The target is a Mor transcription activator domain-containing protein.

Target sequence (residues named without a prefix): MSYKKAIHILPEELLELIQEYVDGECIYIPRKSNNKKEWGSNTPTREELSIRNMQIYEDYQVGYDLQYLSEKYYLSLKSIQRIVLQEKRKDI

Starting antibody Fv (heavy chain H: and light chain L:, each numbered sequentially): VH: QVQLQESGPGLVKPSQTLSLTCSFSGFSLSAWMVQVGWIRQPSGKGLEWLAHIDVIDPKHYNPSLKSRLTISKDTSKNQVSLKITSVTAADTAVYFCAHGSIMYGNFDYWGQGTLVTVSS VL: DIQMTQSTSSLSASVGDRVTITCRASQSQYADFNWYQQKPGKAVKLLIYYANRLQSGVPSRFSGSGSGTDYTLTISSLQQEDFATYFCQQSYQGLSTFGQGTKLEIK

Structure prediction before any mutation:
Amino acid sequence: MSYKKAIHILPEELLELIQEYVDGECIYIPRKSNNKKEWGSNTPTREELSIRNMQIYEDYQVGYDLQYLSEKYYLSLKSIQRIVLQEKRKDI
Amino acid sequence: QVQLQESGPGLVKPSQTLSLTCSFSGFSLSAWMVQVGWIRQPSGKGLEWLAHIDVIDPKHYNPSLKSRLTISKDTSKNQVSLKITSVTAADTAVYFCAHGSIMYGNFDYWGQGTLVTVSS
Amino acid sequence: DIQMTQSTSSLSASVGDRVTITCRASQSQYADFNWYQQKPGKAVKLLIYYANRLQSGVPSRFSGSGSGTDYTLTISSLQQEDFATYFCQQSYQGLSTFGQGTKLEIK
Repeated sequence: MSYKKAIHILPEELLELIQEYVDGECIYIPRKSNNKKEWGSNTPTREELSIRNMQIYEDYQVGYDLQYLSEKYYLSLKSIQRIVLQEKRKDI
Repeated sequence: QVQLQESGPGLVKPSQTLSLTCSFSGFSLSAWMVQVGWIRQPSGKGLEWLAHIDVIDPKHYNPSLKSRLTISKDTSKNQVSLKITSVTAADTAVYFCAHGSIMYGNFDYWGQGTLVTVSS
Repeated sequence: DIQMTQSTSSLSASVGDRVTITCRASQSQYADFNWYQQKPGKAVKLLIYYANRLQSGVPSRFSGSGSGTDYTLTISSLQQEDFATYFCQQSYQGLSTFGQGTKLEIK
């Protein structure tokens, strides 16, 4: 059985995004589809992720609890906590 | 630009199933943080949210109508459909589909609506 | 279940007036609160989202405020084109609820 280590192949930033969905597991990555535009258009941009993260932090500030934010944004509780801390640091 | 258009039967007899289709352009349901919903308005009355759906799919339904509603999507055709079973005169309304944001739970672009009359 | 109450069903005002439309949630601690305008023969238009944010393309005379259970839509100087019905709406846990509407009549 052969496998490739993600840390050796993927940029750290991309690996962090993947870990929001799957962490500490083996996954199959299929070959690229001929319908690349449709698949790629589902992937959020860097700007879209930034807007989401700012909105998550604003929701947190008005009093929404972390479990609700996890459900609303389809993110793990760990990811919500990480995002809140990252956005809080930007406010100083 | 974003456009949505409702298509429906116009007239439905009581106890039948009402089927509605929303055809849209200028966005994809697979777009990030997008939802498409159905809202109805009986003549001279307010707006009543029925259901919405997004790319992640769980479907969300108005709890008072949930047993009669089915929302579905065909992302490749840019269509969202709604079925309402066992219709009565109370289901006579203008039916709208609308594009919105999951972030705000809102509907920022609406179709012009289609009238459905339930009459024997 | 959250209920949205617009206690005033019809309101009359003159061009130039400051108009306030109110909406009360039966319970709420959430800012996913929106205002809509409906004119006969026109598509429904989003005016305000997240309680107090102005939607793109909406005139700055419109504003929203409130928190908790009490929310308001304000038109600072009423124009002829503002004749319409106004609806509040809240989103909670993937569910949506509209108020009954307030019809604004211009005299």

All structures here are computer models, and the effects on binding are predicted from them rather than measured.

## Step 1

H:Trp32 lies against Pro44, Glu48, Leu49 and Arg52, while the L:Ala31 backbone hydrogen-bonds to Tyr64. With H:Trp32 to Arg and L:Ala31 to Trp, would the binder lose grip on the target?

Result: Yes, its predicted grip loosens greatly, so the starting design remains the template, the best design so far. No reliable bound arrangement emerges, and neither substitution can be blamed alone.

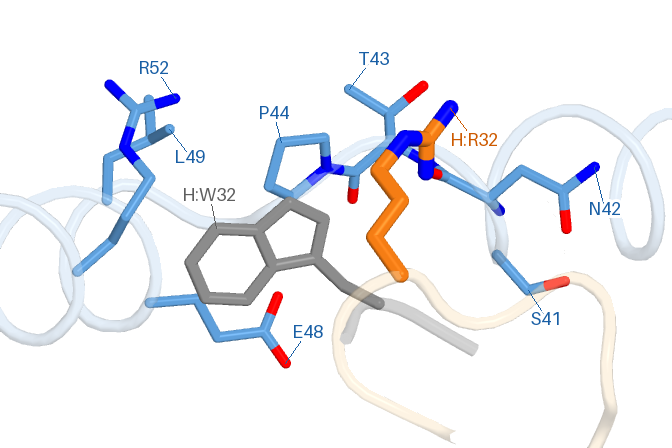
H:Trp32 to Arg is overlaid on the template's pose, with the old side chain gray, the new one orange, and target residues including Pro44, Glu48, Leu49 and Arg52 blue. Here and below, any dashes link polar atoms that lie close in one sampled model; the text goes by what most predictions agree on, which may be fewer bonds.

## Step 2

L:Tyr50 rests on Gln55 and hydrogen-bonds to it and Asp59. Does L:Tyr50 to Phe, together with H:Trp32 to Arg, favour or disfavour binding?

Result: The pair strongly disfavours predicted binding and is dropped. The variant cannot be placed with confidence, but losing either the tyrosine's hydroxyl or the tryptophan's broad ring could matter.

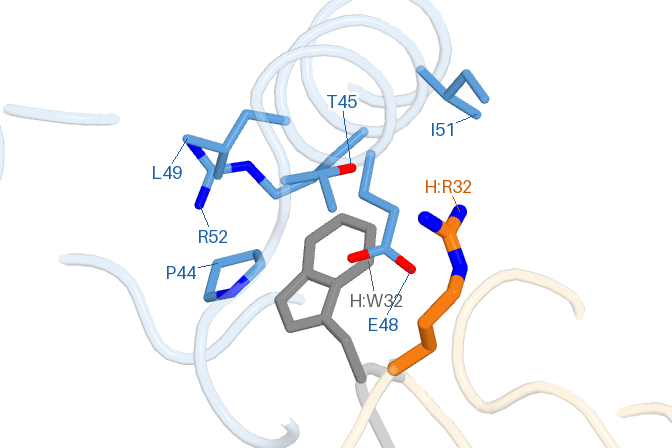
H:Trp32 to Arg is overlaid on the template's pose near Pro44, Glu48, Leu49 and Arg52.

## Step 3

What does H:Trp32 to Glu, alone at the patch around Pro44 and Leu49, do to affinity?

Result: It lowers predicted affinity sharply, and the template stands. The new contacts are uncertain, though glutamate probably covers the patch poorly and may repel Glu48.

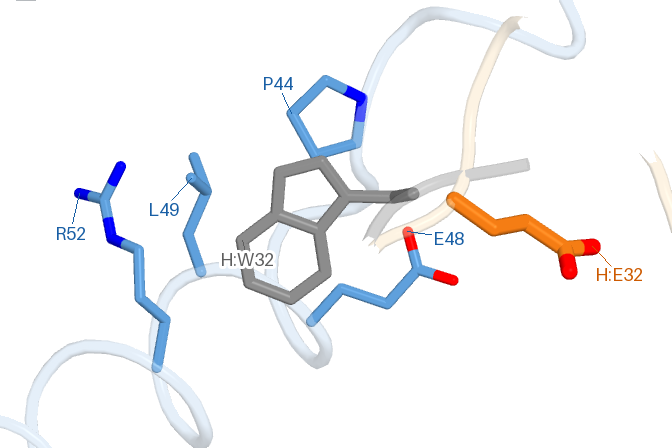
H:Trp32 to Glu is overlaid on the template's pose beside Pro44, Glu48, Leu49 and Arg52.

## Step 4

H:Met103 touches Arg52 and Gln55, and its backbone hydrogen-bonds to Lys72. Suppose H:Met103 to Tyr accompanies H:Trp32 to Glu. What happens to binding?

Result: It is expected to weaken, so neither is kept. The loss is smaller than with H:Glu32 alone, hinting that the tyrosine compensates in part, but no dependable structure shows how.

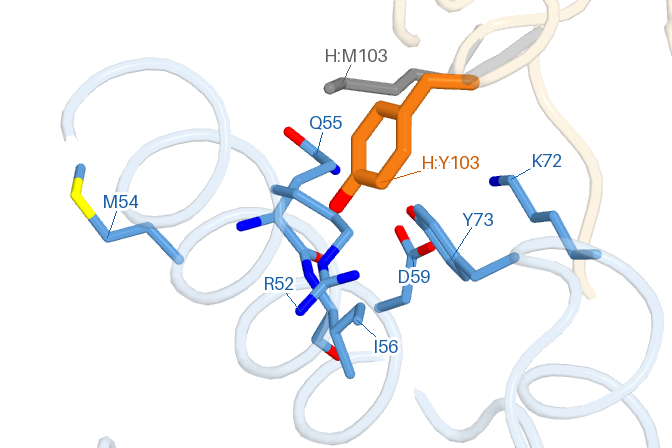
H:Met103 to Tyr is overlaid on the template's pose near Arg52, Gln55, Lys72 and Tyr73.

## Step 5

L:Tyr50 to Lys replaces the side chain bonded to Gln55 and Asp59. Would this variant lose grip?

Result: Yes, its modelled grip loosens, and tyrosine stays. The lysine's placement is unclear; its charge apparently cannot make up for the ring and hydroxyl, even with acidic residues nearby.

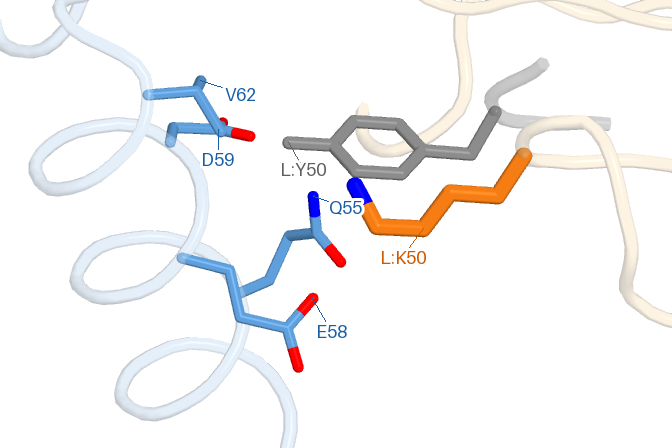
L:Tyr50 to Lys is shown with Gln55, Glu58, Asp59 and Val62.

## Step 6

H:Met33 leans against Tyr73. Does H:Met33 to Val favour or disfavour binding?

Result: It heavily disfavours computed binding and is discarded. The model settles on no trustworthy arrangement, but short, branched valine may fail to reach Tyr73 as flexible methionine does.

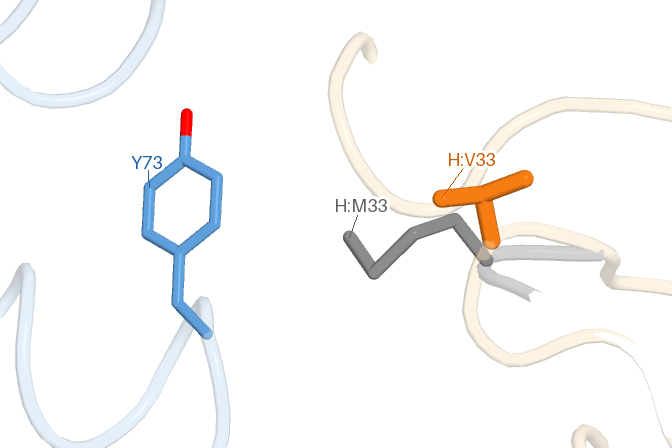
H:Met33 to Val is overlaid on the template's pose beside Tyr73.

## Step 7

H:Trp32 to Phe changes the ring that meets Pro44, Glu48, Leu49 and Arg52. What does it do to affinity?

Result: It raises predicted affinity and enters the template. Phenylalanine touches the same residues, so the contacts alone do not explain the gain. Its smaller ring may simply fit more comfortably.

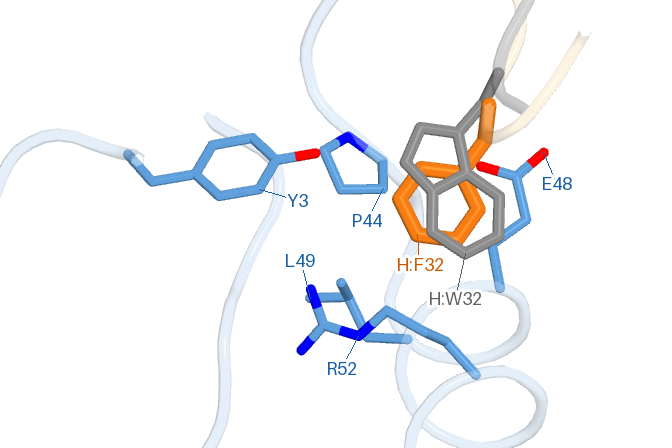
H:Trp32 to Phe appears among Pro44, Glu48, Leu49 and Arg52.

## Step 8

H:Pro58 contacts Tyr74, while L:Gln93 lies against Tyr68 and hydrogen-bonds to it through the backbone. Suppose H:Pro58 to Lys and L:Gln93 to Gly are introduced. How does binding respond?

Result: It is predicted to improve, and both join the template. Lysine still touches Tyr74, and glycine keeps the backbone bond while giving up the packing. Greater loop flexibility may help, but the credit cannot be divided.

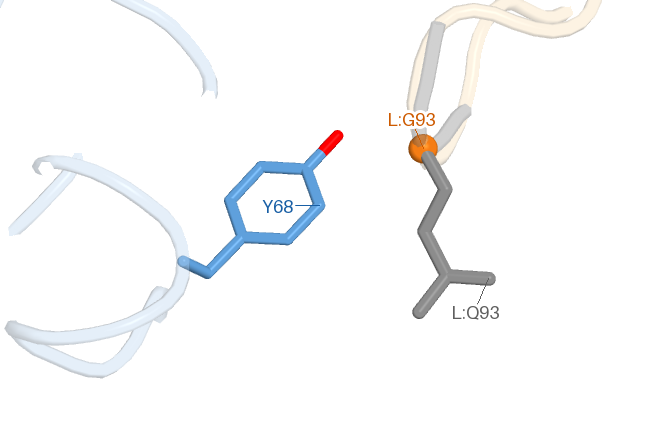
L:Gln93 to Gly is shown beside Tyr68.

## Step 9

H:Ile56 sits against Tyr74, and L:Tyr50 bonds to Gln55 and to both the side chain and backbone of Asp59. Would H:Ile56 to Asn with L:Tyr50 to Gln cost the binder grip?

Result: Yes, its computed grip loosens greatly, and the template is unchanged. Asparagine still meets Tyr74, but glutamine only grazes Gln55. H:Lys58 also leaves Tyr74, and hydrogen bonds from H:Tyr104 to Gln55 and from the L:Asp32 backbone to Tyr64 disappear, suggesting a wider disturbance.

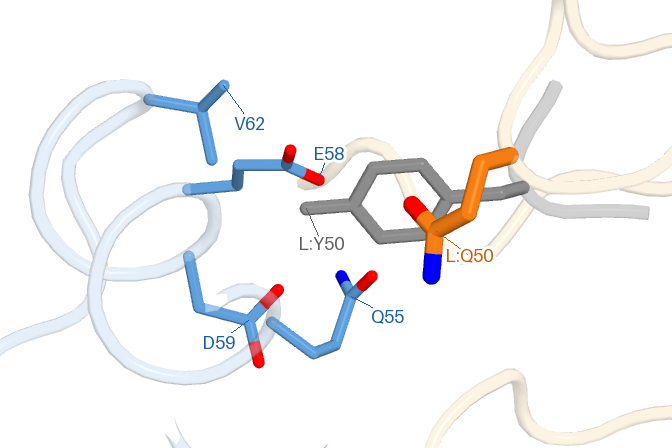
L:Tyr50 to Gln appears with Gln55, Glu58, Asp59 and Val62.

## Step 10

Like L:Tyr50, L:Arg53 hydrogen-bonds to Gln55, and it also forms a salt bridge with Glu58. Do L:Tyr50 to Leu and L:Arg53 to Thr favour or disfavour binding?

Result: They strongly disfavour predicted binding and are set aside. Leucine touches Gln55 without bonding, and threonine makes no lasting contact. H:Met103 loses its packing on Gln55, H:Tyr104 its bond there, and L:Asp32 its backbone bond to Tyr64. These losses probably outweigh new contacts from H:Ile102 to Tyr74 and from the L:Tyr30 backbone to Tyr64.

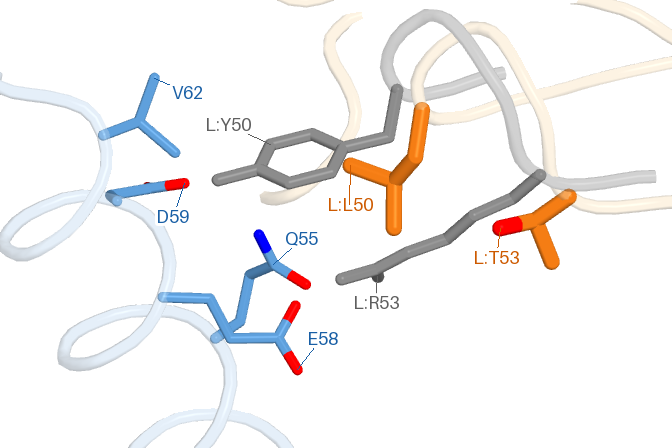
L:Tyr50 to Leu and L:Arg53 to Thr are shown with Gln55, Glu58, Asp59 and Val62.

## Step 11

L:Arg53 to Glu reverses the charge facing Gln55 and Glu58. What does this do to affinity?

Result: It lowers modelled affinity, so arginine stays. The new glutamate sits close to Glu58, likely turning an attraction into a repulsion.

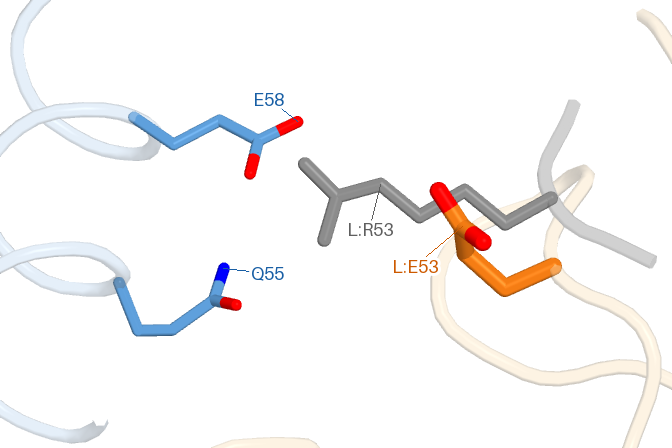
L:Arg53 to Glu appears beside Gln55 and Glu58.

## Step 12

L:Tyr30 covers Val62, Gly63 and Tyr64, where a target helix gives way to a loop. Suppose L:Tyr30 to Asp is introduced. What happens to binding?

Result: It is expected to weaken severely, and the template holds. The bound geometry is uncertain, but a small, charged side chain seems a poor cover for this uncharged surface.

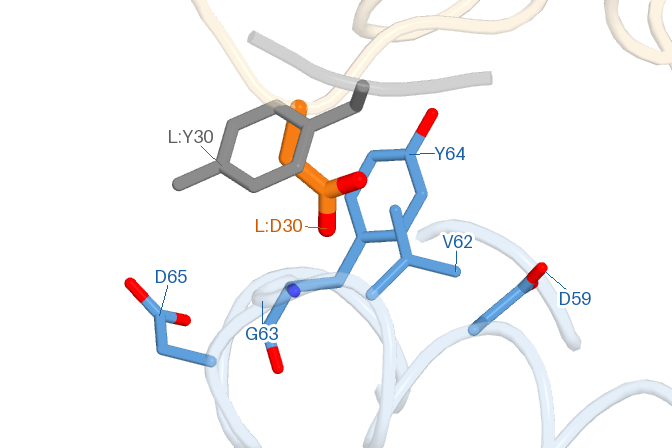
L:Tyr30 to Asp is overlaid on the template's pose near Val62, Gly63 and Tyr64.

## Step 13

H:Asp54 touches and hydrogen-bonds to Tyr74, while H:Met103 meets Gln55 and bonds through its backbone to Lys72. Would a variant with H:Asp54 to Ser and H:Met103 to Leu lose grip?

Result: Yes, its predicted grip loosens, and neither is retained. Leucine keeps methionine's contacts and adds Arg52 and Tyr73, and H:Met33 reaches Arg52, but serine scarcely brushes Tyr74. Lost packing there may be the cost, though leucine could contribute.

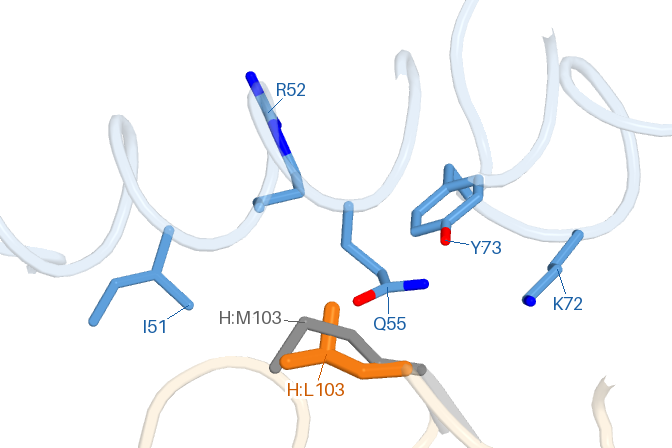
H:Met103 to Leu is shown among Ile51, Arg52, Gln55, Lys72 and Tyr73.

## Step 14

H:Phe32 spans Pro44, Glu48, Leu49 and Arg52. What does H:Phe32 to Ile do to affinity?

Result: It lowers computed affinity, so phenylalanine remains. Isoleucine reaches only Pro44, and added contacts from H:Met33 to Arg52 and H:Ile102 to Tyr74 do not compensate. The patch seems to need a flat ring as well as hydrophobicity.

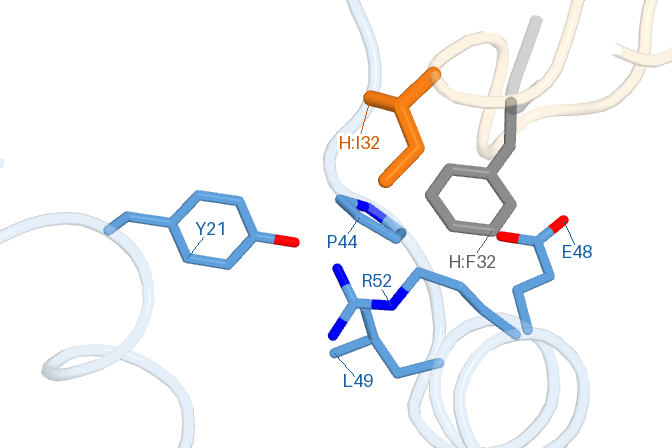
H:Phe32 to Ile appears with Pro44, Glu48, Leu49 and Arg52.

## Step 15

H:Val55 has no consistent contact with the target. Does H:Val55 to Trp favour or disfavour binding?

Result: It favours predicted binding and becomes part of the template. Tryptophan reaches Tyr74, while H:Ile102 gains contact with Tyr74, H:Met33 with Arg52 and H:Met103 with Ile51. The large ring may help enclose Tyr74 and settle the neighbouring loops.

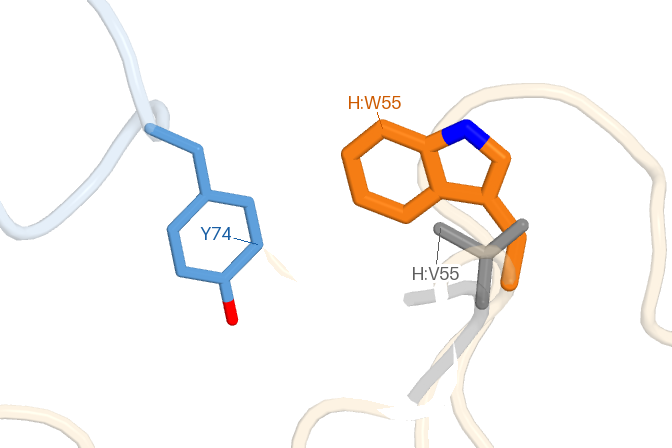
H:Val55 to Trp is shown beside Tyr74.

## Step 16

H:His60 only skims Tyr74, and the L:Gly93 backbone bonds to Tyr68. Suppose H:His60 to Tyr and L:Gly93 to Leu are introduced. What becomes of binding?

Result: Little change is predicted, and the template stays. Tyrosine hydrogen-bonds to Tyr74, and leucine keeps the backbone bond while touching Tyr68 and Glu71. However, H:Phe32 loses Leu49, so gains and losses may cancel.

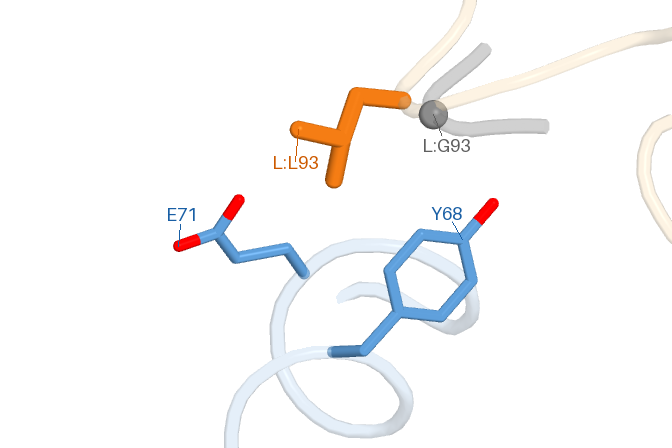
L:Gly93 to Leu appears with Tyr68 and Glu71.

## Step 17

H:Asp54 to Leu replaces a side chain that both touches and hydrogen-bonds to Tyr74. Would the binder lose grip?

Result: No, its modelled grip stays about the same, and the substitution is not adopted. Leucine rests against Tyr74 without the bond, while H:Trp55 loses its contact there. Given the serine variant, packing may matter more at this position than the hydrogen bond.

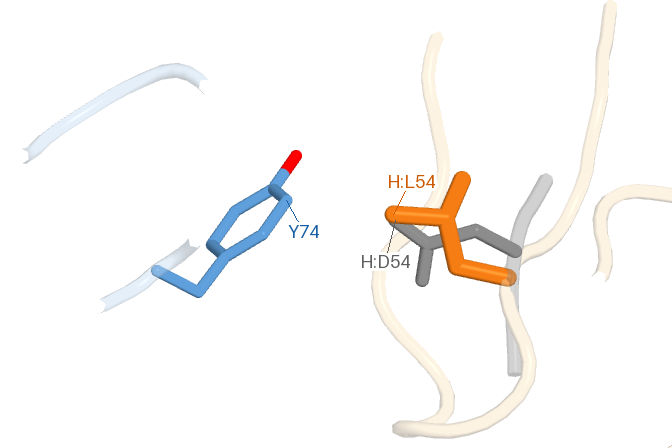
H:Asp54 to Leu is shown beside Tyr74.

## Step 18

H:Trp55 and H:Ile102 both press against Tyr74. Do H:Trp55 to Leu and H:Ile102 to Tyr favour or disfavour binding?

Result: They strongly disfavour predicted binding and are not kept. Tyrosine still meets Tyr74, but leucine makes no stable contact and H:Met103 loses Ile51. This fits a need for a large ring at H:55, although the tyrosine's bulk may also hurt.

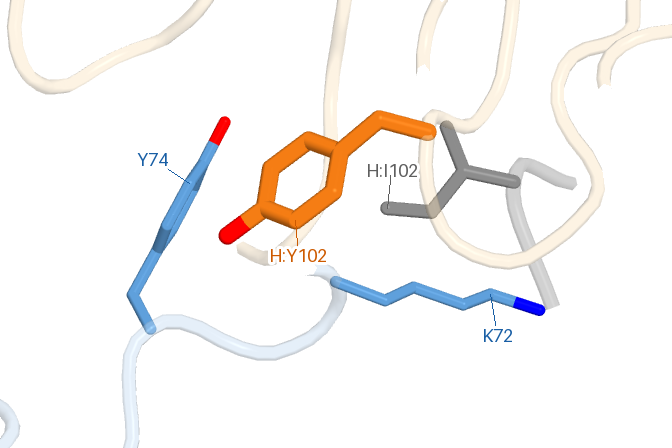
H:Ile102 to Tyr appears with Lys72 and Tyr74.

## What the target wants

The best design overall carries H:Trp32 to Phe, H:Val55 to Trp, H:Pro58 to Lys and L:Gln93 to Gly. It is predicted to bind far better than the start, with moderate confidence in the modelled interface.

Final sequence: VH: QVQLQESGPGLVKPSQTLSLTCSFSGFSLSAFMVQVGWIRQPSGKGLEWLAHIDWIDKKHYNPSLKSRLTISKDTSKNQVSLKITSVTAADTAVYFCAHGSIMYGNFDYWGQGTLVTVSS VL: DIQMTQSTSSLSASVGDRVTITCRASQSQYADFNWYQQKPGKAVKLLIYYANRLQSGVPSRFSGSGSGTDYTLTISSLQQEDFATYFCQQSYGGLSTFGQGTKLEIK

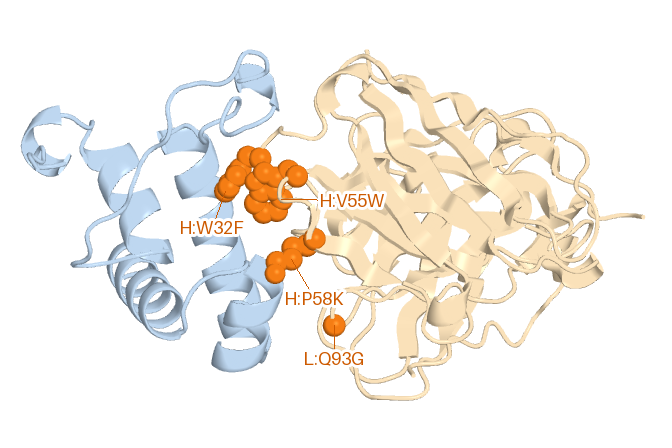
The final complex is shown with the target pale blue, the binder pale orange and side chains that differ from the start as orange spheres.

On the heavy chain, the predictions favour an aromatic ring at H:32, preferably phenylalanine, against Pro44, Glu48, Leu49 and Arg52. They also favour methionine's reach at H:33 toward Tyr73, and tryptophan at H:55, which joins H:54, H:56, H:58 and H:102 around Tyr74. Either aspartate or leucine serves at H:54.

On the light chain, they favour tyrosine at L:30 over Val62, Gly63 and Tyr64, tyrosine at L:50 bonding to Gln55 and Asp59, and arginine at L:53 opposite Glu58. H:Lys58 and L:Gly93 are supported only as a pair.

The predictions argue against charged or aliphatic replacements at H:32, valine at H:33, acidic residues at L:30 or L:53, and giving up L:Tyr50. Extra contacts alone do not ensure better predicted binding, especially when established ones are lost in exchange.